# A minibinder against the killer suppression protein HigA

The starting design is a 92-residue minibinder that lays two helices and their connecting loop across a mostly helical face of the bacterial killer suppression protein HigA. The structures and binding outcomes described here are computed predictions, not measured results.

Target sequence: MEISYKNRKLEKQLTDPKEMAKAFEQLARKVNQRLKDLTDADTLAIMRTIPAAKCHELTGNRKGELAVDVSGNYRMIFEPNHDPKPKKDDGSLNWEQVTKIQINEIEDYH

Starting design: MKNLTKKEREVLDSFKKFYRVNFKEAEKDKEKGDKYDPNDVKELFIALVAYRIDEVGREKVLKLLKEFYEEIKDEMNEDDRKFIKELIKELQ

Here is the predicted structure of the unmutated complex.
């Protein structure tokens, strides 16, 4: 998919190998692998074929965001970068039509 | 081993932690159906070493990389030992 970033700091951390190593150290491998998975996926629907990513939509006050697992304690948060967002007839997000995303953060989620 | 500065300890510990998590834990991730590319892990380790060279200089990192190897080599498989030894040789 086409990847954009919420801010310049995050963009550097995810696009420069030295900045990735500095920011994530031991997590760098899994962060890099999830970024490659998202980049190589033609649409969001492909993420369903990657069980280890556990790609899912968030609920409640995070509705409209999605997550993929980085580790047992960390996840990557992103959103569709479409206006309007692609929807099915029932109003749910159409994962087969999501081709652009914005990465918002990598967070500890306990 | 005796009296590393706080920064030298931080650098040494970052090499050890990276190895234990990303080289050793890779087999666990493969068992869980996650992707593992050993070349990606090696490239990220090289990037960590390059970052530390920018931070504290080549000679200090070479010393700490040798100390890392000697401390942890018995935890390594043969391919990983070869990789680290070749990296040390290239930095000399």
């Amino acid at each position: 998919m086409e990847i954009s970033y919420k801010n310049r700091k995050l963009e550097k951390q995810l696009t420069d190998p030295k900045e990735m190593a500095k920011a994530f150290e031991q997590l760098a491998r899994k962060v890099n692998q999830r970024l490659k998975d998202l980049t190589d996926a033609d649409t969001l629907a492909i993420m369903r074929t990657i069980p280890a990513a556990k790609c899912h939509e968030l609920t409640g006050n995070r509705k409209g965001e999605l997550a993929v697992d980085v580790s047992g304690n960390y996840r990557m948060i992103f959103e569709p970068n479409h206006d309007p967002k692609p929807k099915k007839d029932d109003g749910s997000l159409n994962w087969e039509q999501v081709t652009k995303i914005q990465i918002n953060e990598i967070e500890d989620y306990h | 081993m005796k009296n590393l500065t706080k920064k030298e300890r931080e650098v040494l510990d970052s090499f050890k932690k990276f190895y234990r998590v990303n080289f050793k834990e890779a087999e666990k991730d493969k068992e869980k159906g996650d992707k593992y590319d050993p070349n990606d892990v090696k490239e990220l380790f090289i990037a960590l070493v390059a970052y530390r060279i920018d931070e504290v200089g080549r000679e200090k990192v070479l010393k700490l990389l040798k100390e890392f190897y000697e401390e942890i080599k018995d935890e390594m498989n043969e391919d990983d030992r070869k990789f680290i030894k070749e990296l040390i040789k290239e930095l000399q």

The binder's first helix meets the target loop formed by Glu25 and Gln26, then passes target Arg29 and Lys30. The connecting loop forms salt bridges with target Arg34 and Asp37. The second helix rests against target Pro17, Lys18, Lys22, Ala28, Arg29 and Asn32, while its Asp40, Arg52 and Asp54 pair with target Lys36, Glu25 and Lys18, respectively. Each variant is compared with the baseline, the best design up to that point.

## F18D + D40A

The variant F18D + D40A ranks lower than the starting design. In the first helix, Phe18 lies against target Glu25, whereas aspartate finds no lasting partner and may be repelled. In the second, Ala40 gives up the salt bridge to target Lys36. The bridge from binder Arg52 to target Glu25 also disappears. Either swap could be responsible, and neither is kept.

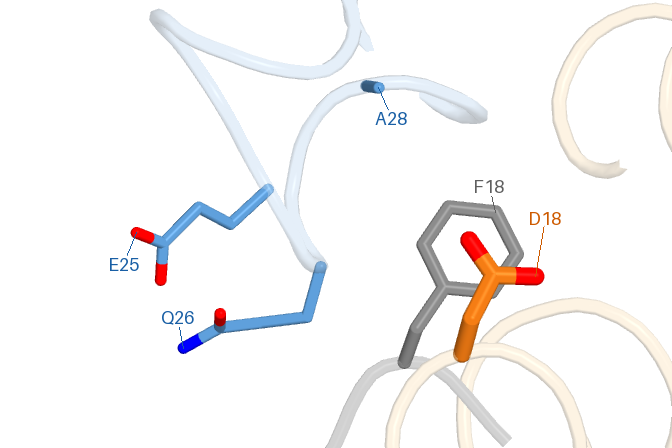
F18D near target Glu25, Gln26 and Ala28, with the old side chain gray, the new one orange and target residues blue. Dashes in these pictures mark polar contacts in a single prediction; the text goes by what most predictions agree on, which may be fewer bonds.

## N22Y

N22Y is predicted to weaken binding greatly. Asn22, in the first helix, hydrogen-bonds to the backbone of target Gln26 and leans on target Arg29. With tyrosine, the binder cannot be placed reliably. A plausible reading is that a short amide fits this close to the target backbone and a large ring does not.

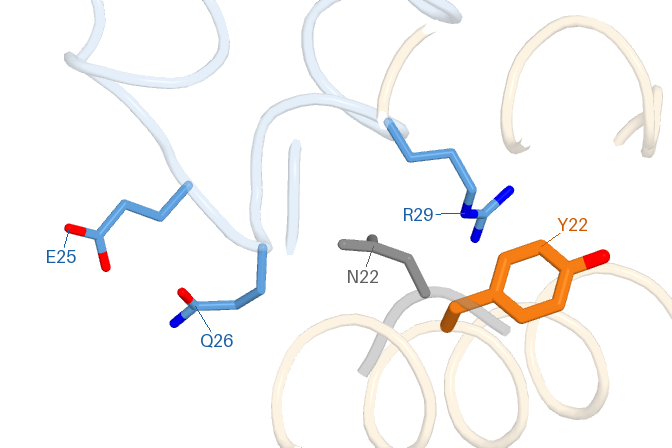
N22Y beside target Glu25, Gln26 and Arg29.

## A47W

A47W leaves the ranking essentially unchanged. Ala47, in the second helix, touches target Pro17, and tryptophan extends the contact to target Lys18. Elsewhere, target Arg29 gains a hydrogen bond from binder Asn22 but loses contact with binder Tyr36. The starting design remains the baseline.

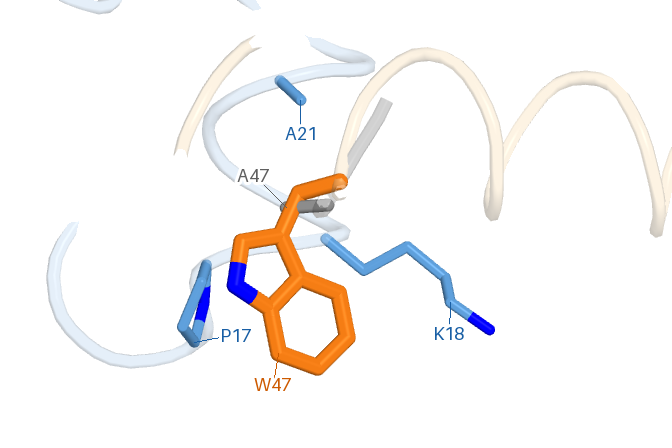
A47W with target Pro17, Lys18 and Ala21.

## L48Y

With L48Y, predicted affinity rises sharply. Leu48, in the second helix, only grazes target Ala21. Tyrosine settles against target Ala21 and Glu25 and hydrogen-bonds to the glutamate, suggesting that both its reach and its polar tip suit the site. Binder Asn22 also exchanges its bond to the backbone of target Gln26 for bonds to the backbones of Glu25 and Arg29. This variant becomes the baseline.

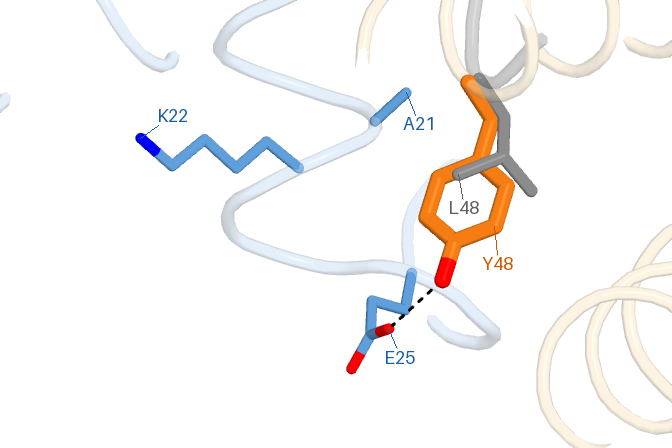
L48Y alongside target Ala21, Lys22 and Glu25.

## D29Y + K35M

D29Y + K35M is strongly disfavored by the calculation. Asp29, in the first helix, pairs with target Arg29 and Lys30; tyrosine touches and hydrogen-bonds to Lys30 but offers no countercharge. In the binder's loop, Met35 stays against target Gln33 and bonds to target Arg29 through its backbone, but loses lysine's bridge to target Asp37. The lost charge pairs probably outweigh the new hydrogen bonds.

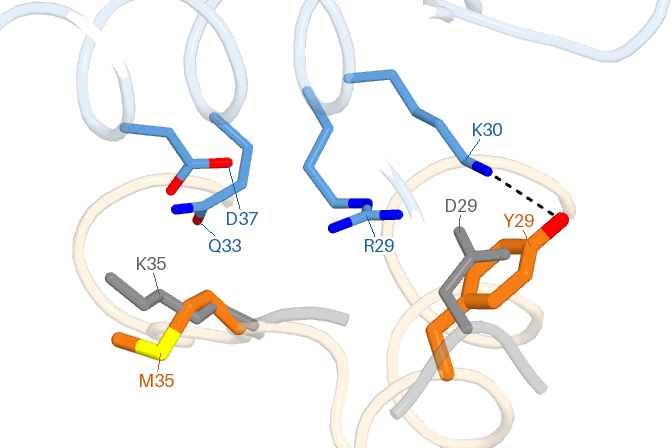
D29Y + K35M among target Arg29, Lys30, Gln33 and Asp37.

## K35Y + Y48V

Together, K35Y + Y48V rank lower than the baseline. Binder Tyr35 merely brushes target Gln33 and cannot form the salt bridge to Asp37. Binder Val48 scarcely reaches target Ala21 and lets go of Glu25, while binder Asn22 reverts to its earlier backbone partner. Undoing the contacts that came with Tyr48 is a likely cost, although the swaps are not separated here.

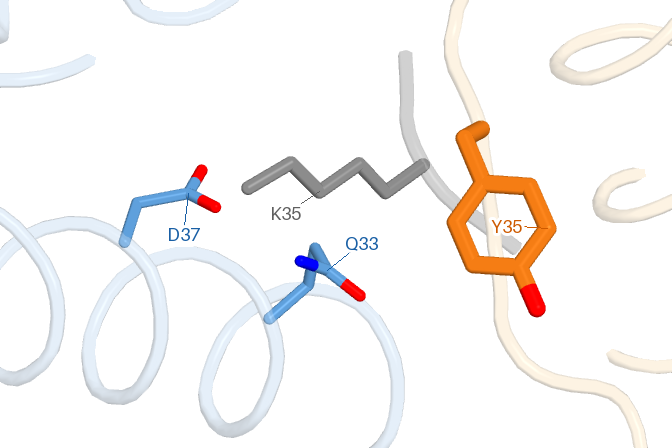
K35Y next to target Gln33 and Asp37.

## L44I

Predicted affinity falls with L44I. In the baseline, Leu44 of the second helix nestles against target Met20, Ala28 and Asn32. Isoleucine loses Met20, and binder Tyr36 comes away from target Arg29. Since the two side chains are isomers, shape is the likely cause: isoleucine branches nearer the backbone and seems to fill this space less well.

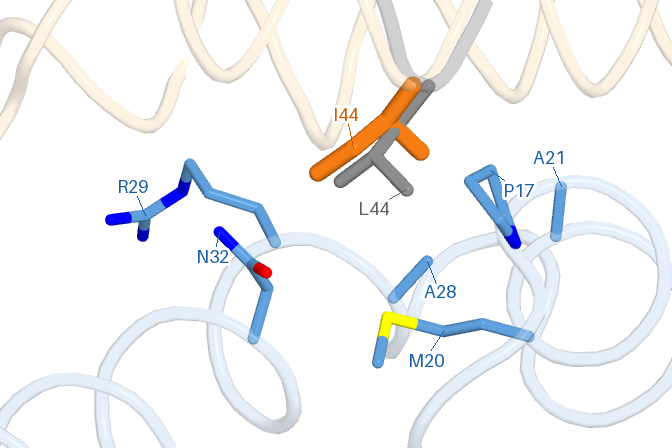
L44I amid target Met20, Ala28, Arg29 and Asn32.

## D34E

D34E is predicted to be harmless but brings no gain, and it is not adopted. Either acid at this loop position pairs with target Arg34 and touches target Ala52. Glutamate avoids aspartate's close approach to the like charge of target Asp37, but that relief apparently counts for little.

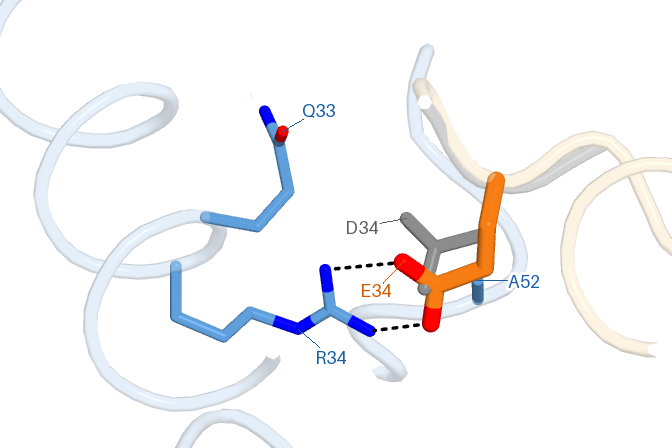
D34E with target Gln33, Arg34 and Ala52.

## K17Q + N22E

The K17Q + N22E variant ranks far lower. In the baseline's first helix, Lys17 rests on target Gln26, and Asn22 bonds to the backbones of target Glu25 and Arg29. The variant yields no trustworthy arrangement, so its contacts cannot be read. Glutamate is longer than asparagine and lacks its side-chain hydrogen-bond donor, which may upset this network, though K17Q could contribute.

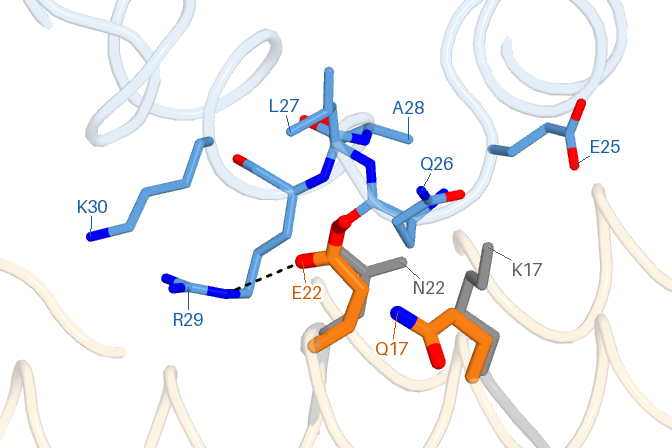
K17Q + N22E along the target stretch from Glu25 to Lys30.

## K35T

K35T makes no appreciable difference to predicted affinity, and the baseline stands. Threonine in the binder's loop gives up the salt bridge to target Asp37 and most of the contact with Gln33. That bridge therefore looks dispensable, perhaps because water competes well for it. This also suggests that the earlier pairs involving Lys35 suffer mainly from their other swap.

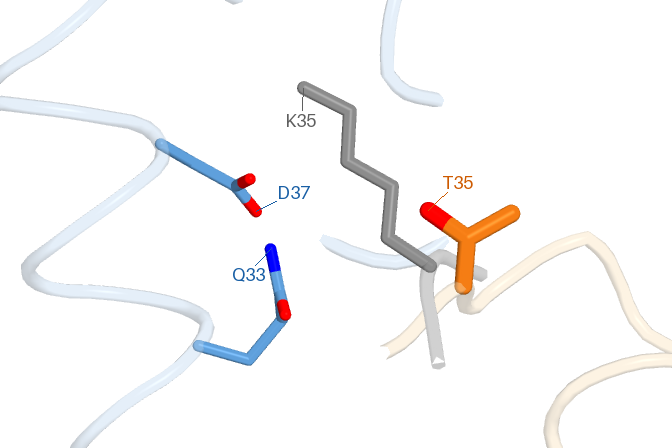
K35T near target Gln33 and Asp37.

## D40S + A47K

D40S + A47K is predicted to be very harmful. No dependable complex emerges, so any explanation rests on the baseline. Serine removes the charge with which binder Asp40 meets target Lys36, and lysine at binder position 47 brings a positive charge toward target Lys18. Both could make the second helix a poorer electrostatic match.

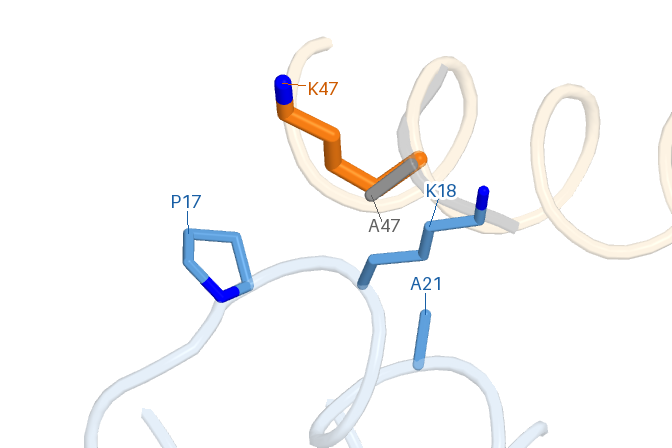
A47K beside target Pro17, Lys18 and Ala21.

## K35E + L44K

Predicted affinity falls steeply for K35E + L44K. Binder Glu35 puts an acid where lysine paired with target Asp37. Binder Lys44 lies along target Arg29 and Asn32, abandoning leucine's contacts with Met20 and Ala28. A positive charge at a largely nonpolar site beside an arginine is plausibly costly, but its share of the loss is unknown.

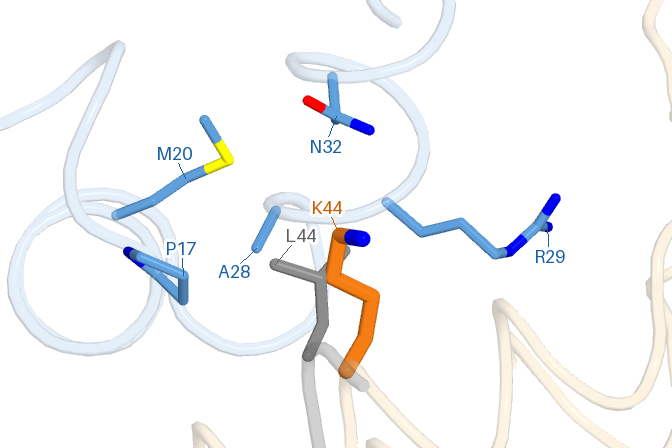
L44K among target Met20, Ala28, Arg29 and Asn32.

## V21A

V21A is predicted to strengthen binding. Alanine at this first-helix position touches target Gln26, as valine does. The gains appear elsewhere: binder Phe18 reaches target Ala28 and binder Tyr48 reaches target Lys22, although the backbone of binder Asn22 loses a hydrogen bond to target Arg29. The smaller side chain may let its neighbors seat more closely. V21A joins L48Y in the baseline.

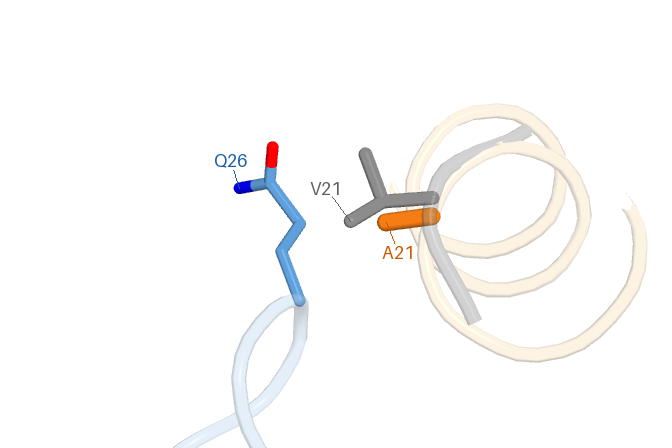
V21A opposite target Gln26.

## L44V + Y48L

For L44V + Y48L, the ranking is much lower. Both swaps shorten side chains on the second helix. Val44 touches target Ala28 and Arg29 but misses Met20 and Asn32. Binder Leu48 only skims target Ala21, losing Lys22 and the hydrogen bond to Glu25. Binder Phe18 also parts from target Glu25 and Ala28, so the loosening seems to spread across both helices.

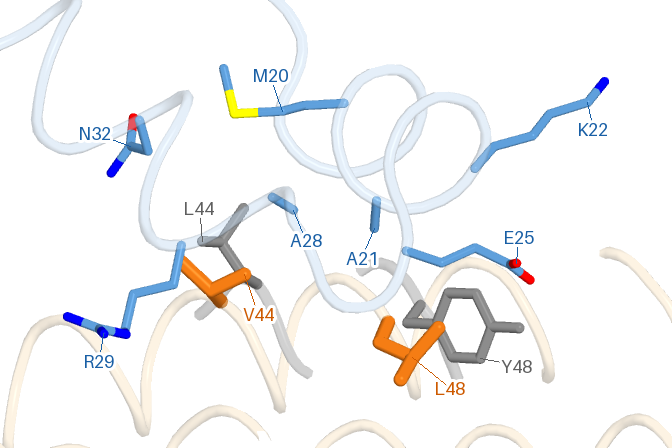
L44V + Y48L with target Met20, Ala21, Glu25, Ala28 and Asn32.

## A47L

A47L is heavily disfavored by the calculation. Like alanine, leucine meets target Pro17 and Lys18, so the local contacts do not explain the result. Farther away, binder Lys17, Phe18 and Leu44 lose target Gln26, Ala28 and Met20, respectively, which may reflect a shift of the whole binder. Bulk alone is an unlikely cause, since the starting design tolerates tryptophan here.

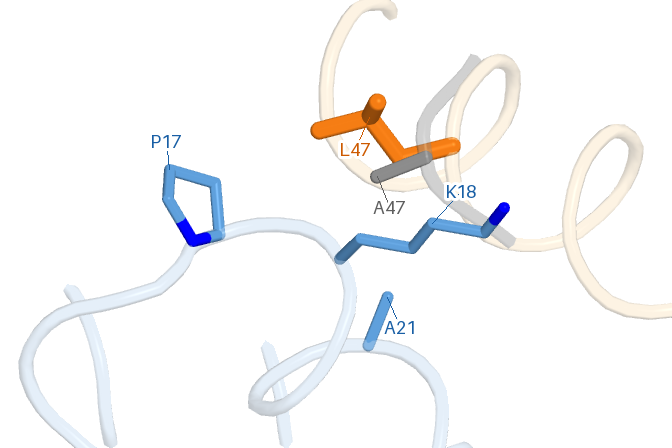
A47L near target Pro17, Lys18 and Ala21.

## A47W with L48Y and V21A in place

On this baseline, A47W ranks about level with alanine and is not retained. The indole lies against the same target residues, Pro17 and Lys18, and contacts elsewhere hold. A flat ring may fit along this surface in a way that branched leucine cannot.

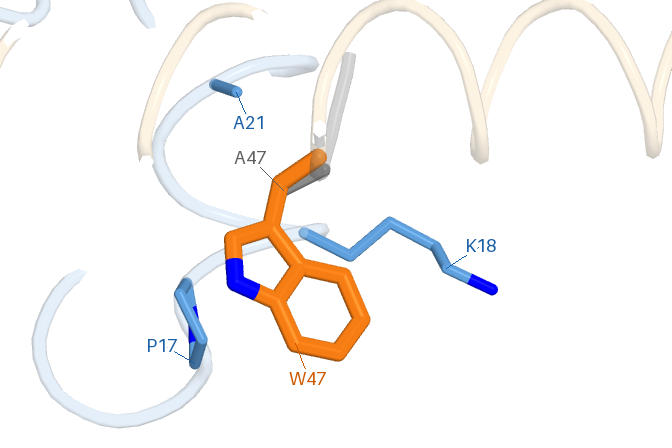
A47W alongside target Pro17, Lys18 and Ala21.

## D40G + Y48L

D40G + Y48L is predicted to weaken binding severely. Binder Gly40 loses the salt bridge to target Lys36 and may also make the second helix less stable. Binder Leu48 again forfeits target Lys22 and Glu25, and the first helix loses contacts through Lys17 and Phe18. Every variant that removes Tyr48 ranks lower, though each carries a second swap.

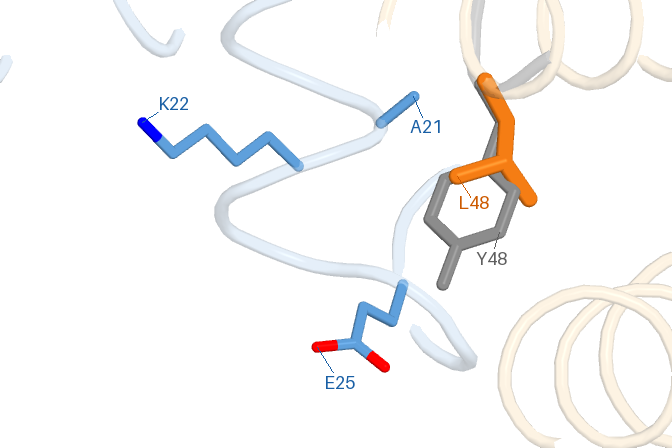
Y48L beside target Ala21, Lys22 and Glu25.

## F18W

F18W ranks lower than the baseline. Tryptophan in the first helix preserves phenylalanine's contacts with target Glu25 and Ala28 and adds a hydrogen bond to the Glu25 backbone. These contacts do not account for the decline, though the larger ring may fit less comfortably. An extra hydrogen bond need not raise predicted affinity.

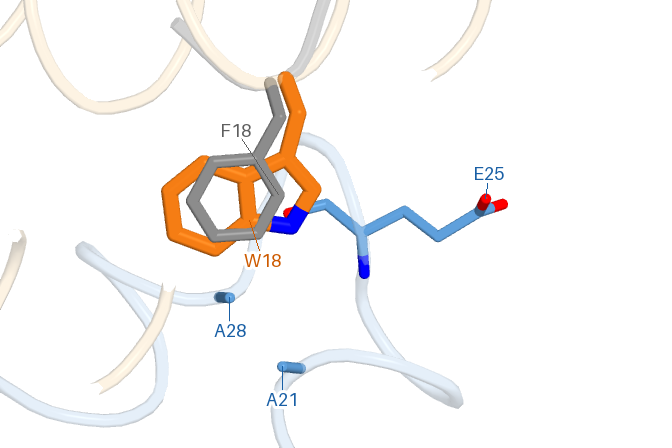
F18W with target Ala21, Glu25 and Ala28.

## A26G + A47G

A26G + A47G is predicted to be helpful. Each helix loses a methyl group, leaving Gly26 in only faint contact with target Arg29, and Gly47 with target Pro17, Lys18 and Ala21. Meanwhile binder Phe18 reaches target Ala21, binder Glu43 meets target Pro17, and binder Asp40 hydrogen-bonds to target Asn32. Glycine usually costs helix stability, but here it may allow closer seating. Neither swap is tested alone, and both are carried forward.

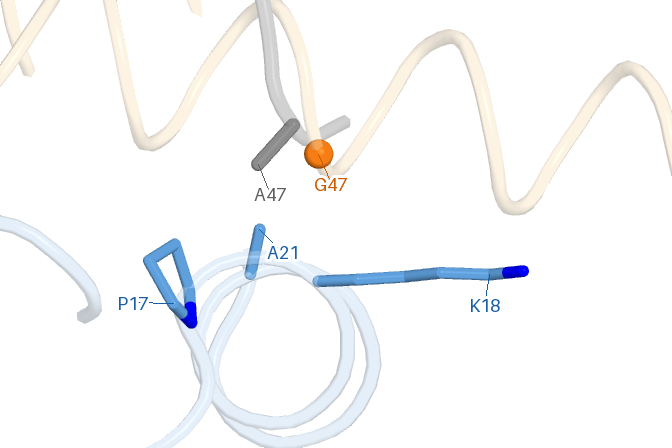
A47G next to target Pro17, Lys18 and Ala21.

## The final design: V21A + A26G + A47G + L48Y

The best design carries V21A + A26G + A47G + L48Y. It ranks far higher than the starting design, and its interface is predicted with confidence.

Final sequence: MKNLTKKEREVLDSFKKFYRANFKEGEKDKEKGDKYDPNDVKELFIGYVAYRIDEVGREKVLKLLKEFYEEIKDEMNEDDRKFIKELIKELQ

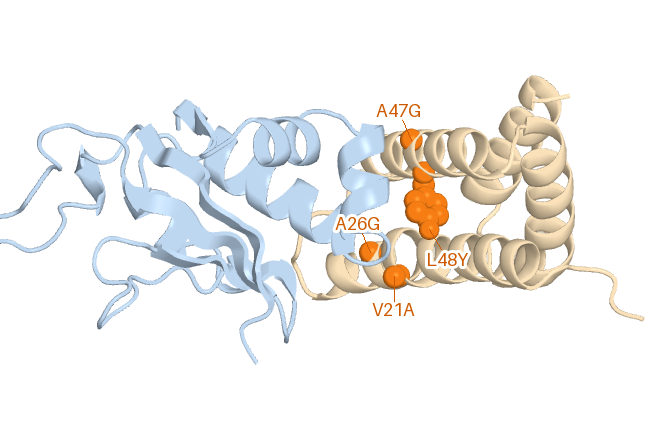
The whole final complex, with the target pale blue, the binder pale orange and the side chains that differ from the start as orange spheres.

## What HigA wants from a binder

The predictions favor an interface built around binder positions 48, 44, 22 and 18. Tyrosine at 48 brings the largest gain, covering target Ala21 and hydrogen-bonding to Glu25. Leucine at 44 reaches target Met20, which isoleucine, valine and lysine all miss. Asparagine at 22 offers a compact amide to the backbone of target Glu25 and Arg29, and phenylalanine is preferred to tryptophan at 18.

Around these anchors, the calculation favors small residues: alanine at binder position 21 and, as a pair, glycines at 26 and 47. Position 47 follows no simple size rule, since tryptophan is tolerated and leucine is strongly disfavored. Acids at binder positions 29 and 40, facing target Arg29 and Lys36, appear worth keeping, although that evidence comes only from double swaps. The binder's loop is more forgiving, accepting glutamate at 34 or threonine at 35.

The predictions argue against a bulky ring at binder position 22, a shorter aliphatic residue at 48 and a side chain that branches near the backbone at 44. Less certainly, because each comes with another swap, they also discourage acids at 18 and 22 and lysines at 44 and 47.